Scientist: The target is Drosophila melanogaster gonadal protein gdl: MADIPATSEGSANTSEAVVEYQQPTPEFLQRKIYFLVDQLRTYHSELPENLQTRISYDLLTELANCVLNDGIFVIVKALMELQHETERHLIKIRMQAENEYEIEVAEWRSKIKDPEELRHILGLMKIKHTKKLHESDTKIIEILDQKVNDQQSTLQKAGVPGFYVTENPKEIKIQMFLLDFILRLSRLKYEPGK

The starting antibody Fv is: VH: EVQLVESGGGLVQPGGSLRLSCAASGFSLSSGYYWSWIRQAPGKGLEWLARIDWDDDKYYSTSLKSRLTISRDNSKNTLYLQLNSLRAEDTAVYYCARGLRYFDWLLKYYFDYWGQGTLVTVSS VL: DIQLTQSPSSLSASVGDRVTITCRASQSVSSSYLAWYQQKPGKAPKLLIYDASNRATGIPSRFSGSGSGTDFTLTISSLQPEDFATYYCQQYSSWPLTFGQGTKVEIK

Here is the predicted structure of the unmutated complex.
């Protein structure tokens, strides 16, 4: 804990002087680290055994130290909001394609009187629509993979332990759980003296 | 059409085995999804059975672990569940379900898309 | 394993009523990792709510979720005829994944 601000004695005696809280003391930060490590151990214990062995205790400690930096939670929350907005947009595009297909079906039903001809046309439309959705889903995955790459780079540059650019699915999975742990920590209210 | 279709159900004797399939059509399932099997006994609630992730890691219900095997064949876009040593209490509708990893990057294991189910009846 | 218990097991209500369903966990569901599903007879379940309070895409605003720790609630603010169904909660904070036993909502 290298960056303890200069509010020395008021800060050094913060255990009894919570009425006018100043800069964090080394004692406050040490208690906060213990609290964060305890939370991370709980999250870790909730994982299946094969994942528990892939996320080391040392890494959990490094994460706890990392998130004492106020900026890390801001960065992670911003990345997640951008991710969620991107996902919502992509889902709307998929839903719009389904709606357009339904509209086209209705138009053909109104135009074609012969049931056999209608069935043939709708069959061809279904094949075309299925192919279009497959192409759309492929593009969605590519967009999301680029987002994952950008997030990895951002978190790596911010110094978050366990993050680096990789396309390995097993490594990405570990990073996803680490990110989940950080987000769960970001939702906690740490109140000293509780 | 984008669909999950379960098959392989039917009448089975106690002590027997069966293999359920879940075929996806209309989209590629290679690296973007995780899949589960979930069952529902007649008139009862939902019970999670097994999950396979996009990296091929597999997870099983504790009580059923010794009797279940989940697998997939990416070339056929098909998920499988092998259930052995069948008992009367295994009578249920078996669903496959999935989540896309791009729904909430964090892999929170809720299921946003379900098949229609296949009935397995175990009776003598 | 986290056991989820829903209350009530069934209820009847009129169109327009406010309906509340609870889900109680046998131990804390960390970070409110709890989902709600709707299942109509003969149909597969459909996701309504994730992370205790977030509506899934396309879900009407009359559905809302709340709660934390061990106690969670699904609320339908103005019941509609199409809301006749069985509702399930599911936790995903702790291994293994588990579901509640369900709550059947019947419309008078």
């Amino acid at each position: 804990m290298a960056d303890i601000p200069a509010t020395s004695e008021g800060s050094a005696n913060t255990s009894e002087a919570v009425v006018e809280y100043q800069q964090p003391t080394p004692e406050f930060l040490q208690r906060k680290i213990y609290f964060l490590v305890d939370q991370l151990r709980t999250y870790h214990s909730e994982l299946p055994e094969n994942l528990q062995t892939r996320i080391s205790y040392d890494l959990l400690t490094e994460l706890a130290n990392c998130v004492l930096n106020d900026g890390i939670f801001v960065i992670v929350k911003a990345l997640m909001e951008l991710q969620h907005e991107t996902e919502r947009h992509l889902i709307k595009i998929r839903m719009q394609a389904e709606n357009e297909y339904e509209i086209e079906v209705a138009e053909w039903r109104s135009k074609i009187k012969d049931p056999e001809e209608l069935r043939h046309i709708l069959g061809l439309m279904k094949i075309k629509h299925t192919k279009k959705l497959h192409e759309s889903d492929t593009k969605i995955i590519e967009i999301l993979d680029q987002k994952v790459n950008d997030q990895q780079s951002t978190l790596q540059k911010a110094g978050v332990p366990g993050f680096y650019v990789t396309e390995n699915p097993k490594e990405i999975k570990i990073q996803m759980f680490l990110l989940d742990f950080i987000l769960r920590l970001s939702r906690l209210k740490y109140e000293p003296g509780k | 059409e984008v669909q999950l279709v379960e098959s392989g159900g039917g009448l089975v004797q106690p002590g027997g085995s069966l293999r359920l399939s879940c075929a996806a059509s209309g989209f590629s399932l290679s690296s973007g999804y995780y899949w589960s099997w979930i069952r529902q006994a007649p008139g009862k609630g939902l019970e999670w059975l097994a999950r396979i992730d996009w990296d091929d890691d597999k997870y099983y219900s504790t009580s059923l672990k010794s009797r279940l095997t989940i697998s997939r064949d990416n070339s056929k876009n098909t998920l499988y569940l092998q259930l052995n040593s069948l008992r009367a209490e295994d009578t249920a509708v078996y669903y496959c379900a999935r989540g896309l990893r791009y729904f909430d990057w964090l892999l929170k294991y809720y299921f946003d898309y379900w098949g229609q189910g296949t009935l397995v009846t175990v009776s003598s | 394993d986290i056991q989820l218990t829903q209350s009530p097991s069934s209820l009847s209500a009129s169109v327009g009523d406010r309906v509340t369903i609870t889900c109680r966990a046998s131990q804390s569901v960390s970070s409110s990792y709890l989902a709600w599903y709707q299942q109509k007879p003969g149909k597969a379940p459909k996701l309504l709510i994730y992370d205790a309070s977030n509506r899934a895409t396309g879900i009407p605003s009359r559905f809302s979720g709340s709660g934390s720790g061990t106690d969670f609630t699904l609320t339908i603010s103005s019941l509609q005829p199409e809301d006749f169904a069985t509702y399930y909660c599911q936790q995903y904070s702790s291994w293994p994944l588990t579901f509640g036993q369900g709550t059947k909502v019947e419309i008078k």

Where do they meet?

Colleague: On a mostly helical surface. Numbering runs sequentially along each chain; binder residues carry VH or VL, and unmarked residues are the target's. VH Asp53, VH Asp55 and VH Asp57 form salt bridges with Lys173, while the binder's CDR-H3 loop covers hydrophobic residues including Ile91, Val148 and Met176. All structures and binding effects here are computed, with no experimental test.

Scientist: How does the first trial, VH D104I, compare with the parent, meaning the best design so far?

Colleague: It probably matches it, so the parent stays. The aspartate has no stable contact, whereas isoleucine meets Gln83, Lys147 and Val148. However, the pose shifts and VH Trp54 leaves Pro169, perhaps offsetting that gain.

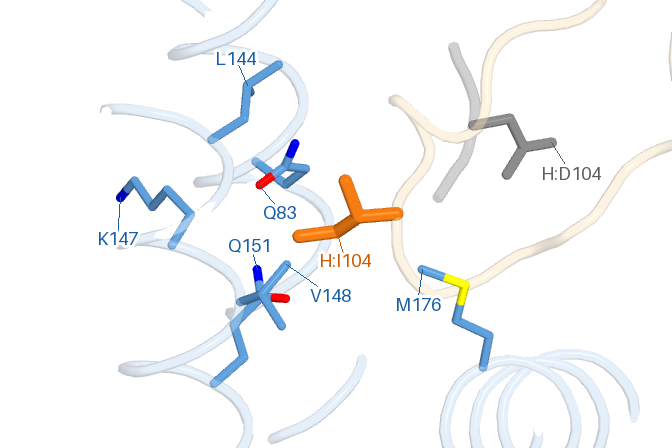
VH D104I near Gln83, Lys147 and Val148, with the old binder overlaid on the new pose, the old side chain gray, the new orange and target residues blue. These views use one predicted model apiece and draw its polar contacts as dashes; the text follows the consensus of the predictions, so the two can differ.

Scientist: Is VH D104L tolerated without loss of affinity?

Colleague: Yes, predicted affinity is about unchanged, and the swap is not kept. Leucine reaches Val148, Gln175, Met176 and Leu179 in a shifted pose, but VH Trp105 loses Val148 and Met176. One hydrophobic side chain may simply be displacing another.

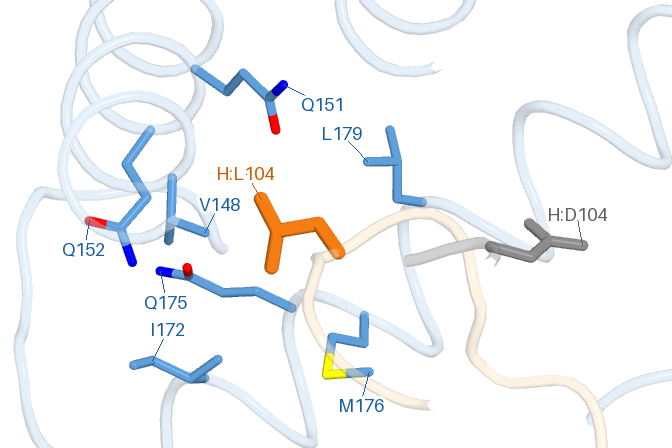
VH D104L near Val148, Met176 and Leu179, with the old binder overlaid.

Scientist: Briefly, VH F103W+L107S and binding?

Colleague: A large predicted improvement, making this the parent. At VH 103, phenylalanine touches Ile91, while the broader tryptophan also covers Glu87 and Leu90. VH 107 trades leucine's contact with Met176 for serine's with Phe177. Hydrogen bonds to Arg94 and Arg184 appear elsewhere. Wider aromatic packing may help, but neither swap is tested alone.

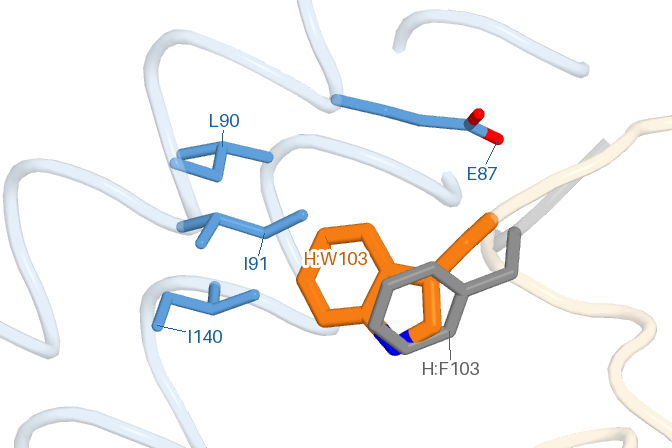
VH F103W beside Glu87, Leu90 and Ile91.

Scientist: Is binding better after VH G26D+Y59F+W105T+S107F with VL Y33H, or not?

Colleague: No, it is predicted to be far worse, so these are dropped. Without a reliable pose, I can only say what is at risk. Phenylalanine lacks the hydroxyl that lets VH Tyr59 bond to Asn50 and Lys173, and threonine is much smaller than VH Trp105. The parent's VH Gly26, VH Ser107 and VL Tyr33 also touch the target, so blame cannot be assigned.

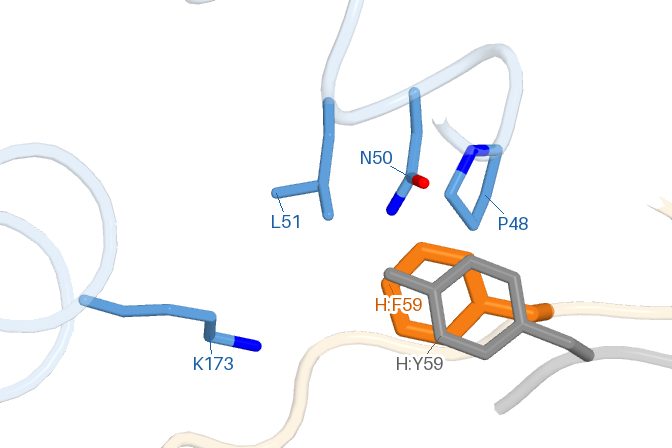
VH Y59F beside Pro48, Asn50 and Lys173.

Scientist: Could you help me understand how VH D53E+Y102R+W105I+L106W with VL S31E affects recognition?

Colleague: Predicted recognition suffers greatly, and the parent stays. Again, no dependable pose emerges. In the parent, VH Asp53 pairs with Lys173, VH Tyr102 bonds to Asp145, and VL Ser31 bonds to Arg184, while VH Trp105 and VH Leu106 supply packing. Changing size or charge at all of them may disrupt the fit.

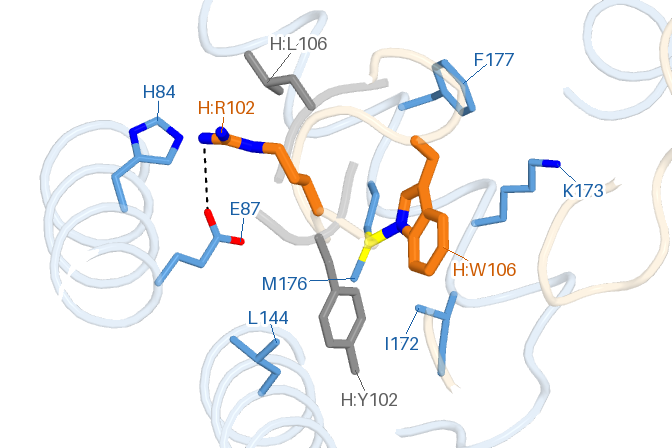
VH Y102R+L106W amid Glu87, Leu144 and Met176.

Scientist: What does VH L100I+R101T+D104M+W105E+L106G do to the interaction?

Colleague: It is predicted to tighten it greatly, giving a new parent. The pose shifts, and VH 104 exchanges a backbone hydrogen bond to Glu87 for methionine packing against Val76, Leu79, Met80, Gln83, Gln151 and Leu179. VH Glu105 gives up tryptophan's packing and bonds to His84, while VH Trp103 gains Val148 and Gln152.

VH Gly106 only grazes the target where leucine lay against Asp180 and Leu183. VH 101 still touches Met176, and VH 100 still lacks a lasting contact. Glycine's flexibility may let the loop reseat its hydrophobic side chains, but credit belongs to the set.

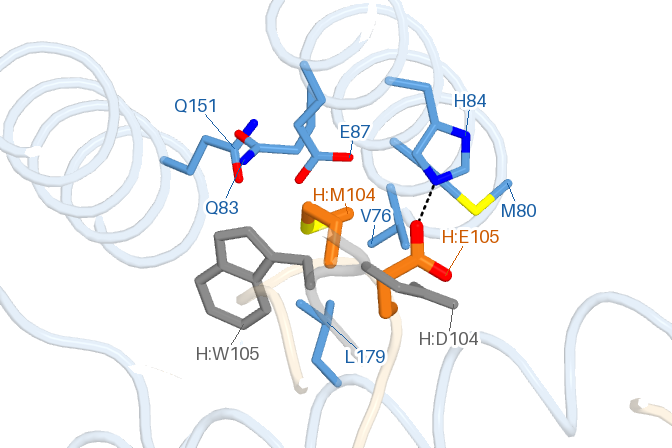
VH D104M+W105E near Met80, His84 and Leu179, with the old binder overlaid.

Scientist: How does VH M104T compare with that parent?

Colleague: It probably performs about equally, and methionine stays. Threonine keeps Met80 and Gln83, loses the remaining methionine contacts, and hydrogen-bonds to His84 and Glu87. Polar bonds may compensate for lost packing, so methionine itself looks dispensable.

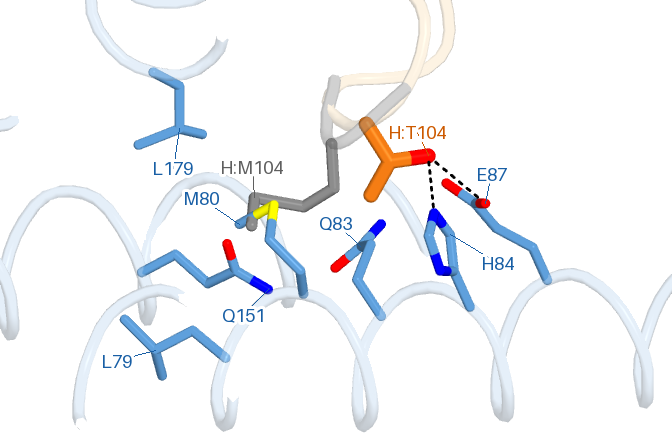
VH M104T beside Met80, His84 and Glu87.

Scientist: Is VH L29F+S31Y+S107Y tolerated?

Colleague: Yes, with expected affinity about unchanged, so the parent stands. Two previously unengaged positions make contact: VH Phe29 with Leu90, Ile91, Arg94 and Ile140, and VH Tyr31 with Val148 and Ile172. VH Tyr107 adds Lys173 and Met176 to serine's Phe177. VH Trp54 loses those same added partners, which may cancel the benefit.

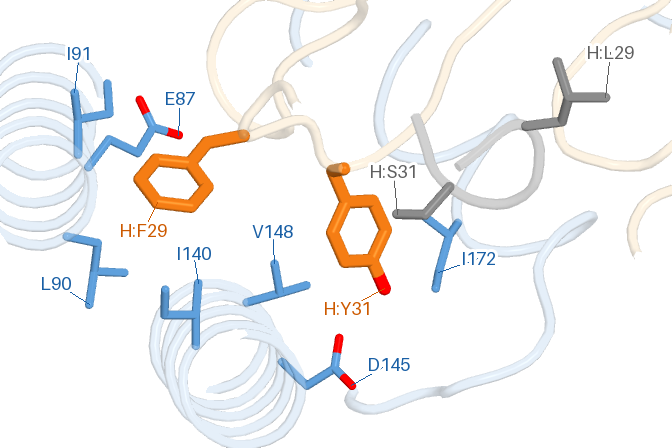
VH L29F+S31Y near Ile91, Val148 and Ile172, with the old binder overlaid.

Scientist: In brief, VH L29F+T101V+S107Y and binding?

Colleague: No clear predicted effect, and nothing is carried forward. Both aromatics gain the same contacts as in the previous trial, and valine touches Met176 just as the similarly sized threonine does. VH Trp54 again loses Lys173 and Met176, suggesting that packing is redistributed.

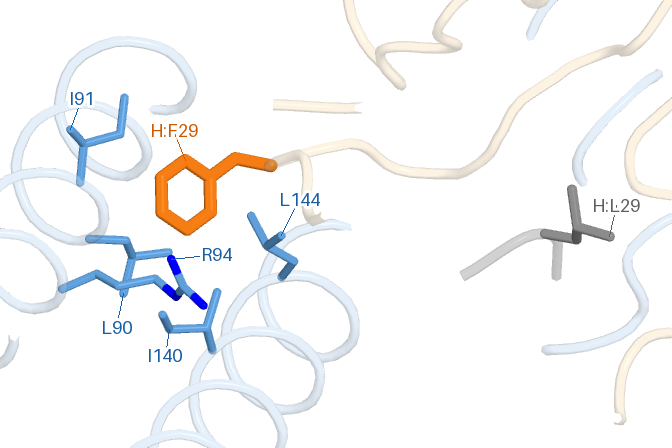
VH L29F near Leu90, Ile91 and Arg94, with the old binder overlaid.

Scientist: Is binding better after VH S28T+L29F+Y113S?

Colleague: Not better; it is modelled as about unchanged, and the parent remains. VH 28 and VH 113 have no persistent contact before or after. VH Phe29 gains Ile91, Ile140 and Leu144, but covering that hydrophobic patch brings no evident advantage.

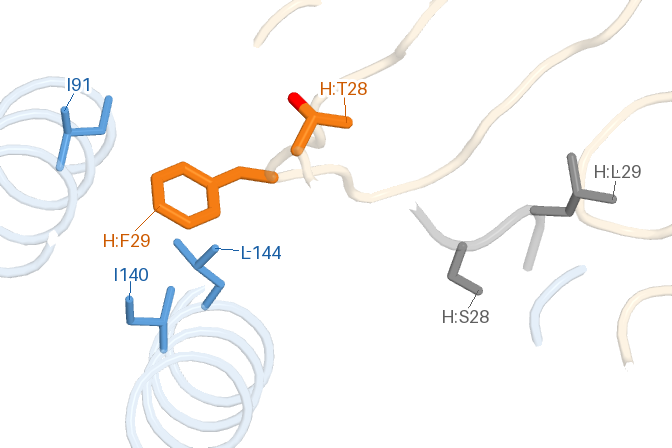
VH S28T+L29F with Ile91, Ile140 and Leu144, and the old binder overlaid.

Scientist: I wonder how VH L29F+S107Y affects recognition.

Colleague: It looks essentially the same in the predictions, so the parent is retained. Phenylalanine again settles around Ile91, and tyrosine extends beyond Phe177 to Lys173 and Met176. Both VH Trp54 and VH Thr101 lose Met176, possibly evening the trade.

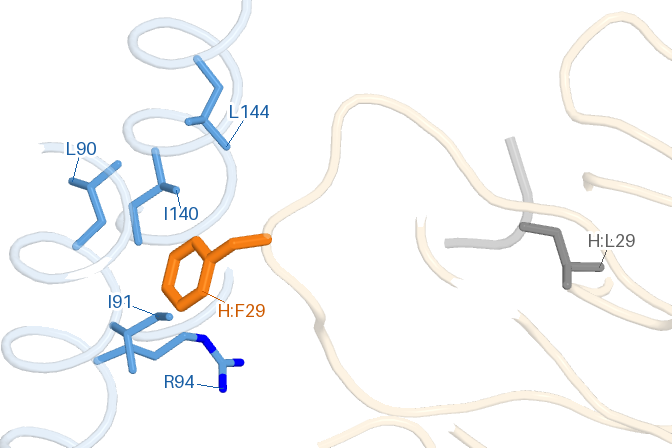
VH L29F near Leu90, Ile140 and Leu144, with the old binder overlaid.

Scientist: Say what VH S31Y+S107Y does to the interaction.

Colleague: It tightens it slightly in the predictions, and this becomes the parent. VH Tyr31 reaches Val148 and Ile172 where serine has no regular partner, and VH Tyr107 adds Lys173 and Met176 alongside Phe177. The unchanged VH Leu29 now meets Glu87, Leu90 and Leu144. The same pair with VH L29F gives no gain, so leucine may fit this arrangement a little better.

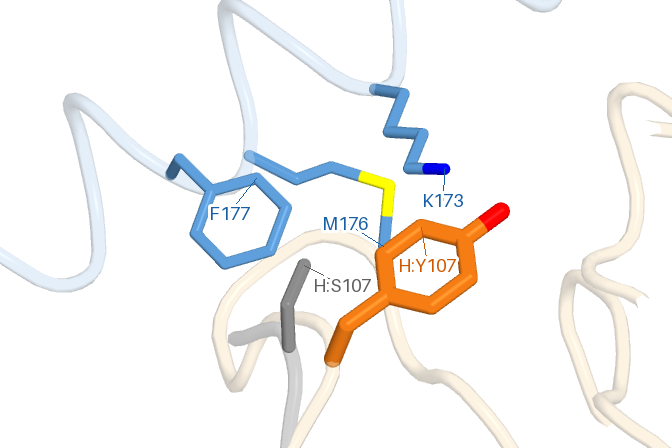
VH S107Y beside Lys173, Met176 and Phe177.

Scientist: How does VL S30K+W95F fare against this parent?

Colleague: It probably underperforms it and is set aside. VL Ser30 hydrogen-bonds to Glu46 and Arg184, whereas lysine rests against Thr42. VL Phe95 preserves tryptophan's Pro48 contact and backbone bond to Glu46. That suggests the lost serine bonds matter, although the swaps are not separated.

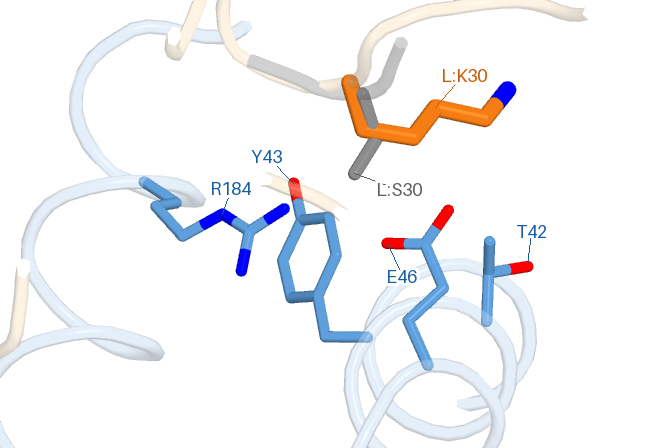
VL S30K near Thr42, Glu46 and Arg184.

Scientist: Is VL S31F tolerated without loss of affinity?

Colleague: No, predicted affinity falls, so serine stays. Phenylalanine lies against Tyr43, Arg184, Arg187 and Leu188, with a backbone bond to Arg187, but serine's hydrogen bond to Arg184 disappears. VH Phe27 and VH Leu29 also lose contacts, so the added bulk may disturb how the Fv sits.

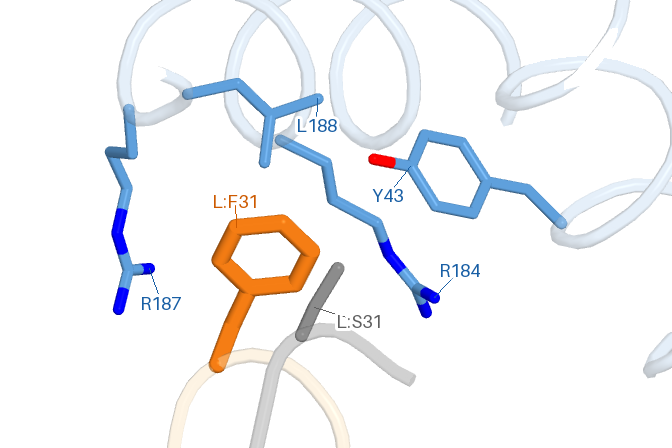
VL S31F among Tyr43, Arg184, Arg187 and Leu188.

Scientist: Which design is best overall?

Colleague: The one carrying VH S31Y+L100I+R101T+F103W+D104M+W105E+L106G+L107Y, with VL unchanged. It is predicted to bind far better than the start, with a confidently modelled interface: VH: EVQLVESGGGLVQPGGSLRLSCAASGFSLSYGYYWSWIRQAPGKGLEWLARIDWDDDKYYSTSLKSRLTISRDNSKNTLYLQLNSLRAEDTAVYYCARGITYWMEGYKYYFDYWGQGTLVTVSS VL: DIQLTQSPSSLSASVGDRVTITCRASQSVSSSYLAWYQQKPGKAPKLLIYDASNRATGIPSRFSGSGSGTDFTLTISSLQPEDFATYYCQQYSSWPLTFGQGTKVEIK

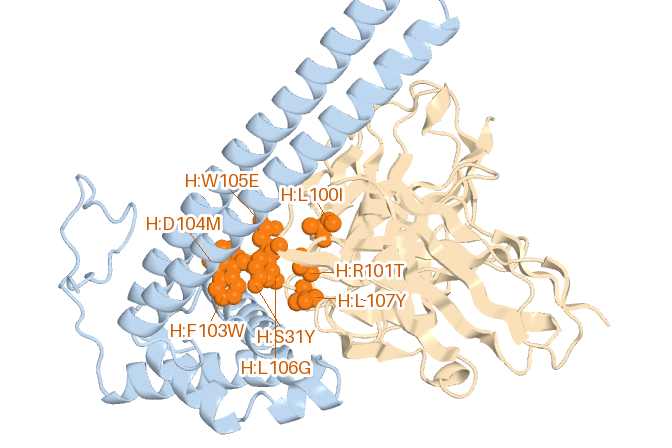
The whole final complex, with the target pale blue, the binder pale orange and side chains that differ from the start as orange spheres.

Scientist: What does this target want from a binder?

Colleague: The predictions favor a large aromatic at VH 103, against Val148, Phe163, Ile172 and Met176, in a loop with VH Glu105 and VH Gly106, though these all arrive in combinations. VH 104 accepts either methionine's packing or threonine's hydrogen bonds. Tyrosines at VH 31 and VH 107 together add a little when VH 29 remains leucine.

Around that core, the favored designs keep the VH aspartates facing Lys170 and Lys173, hydrogen-bonding tyrosines at VH 59 and VL 33, and small polar serines at VL 30 and VL 31 beside Arg184. The predictions argue against bulky replacements for those serines, and against adding contacts at the expense of existing ones.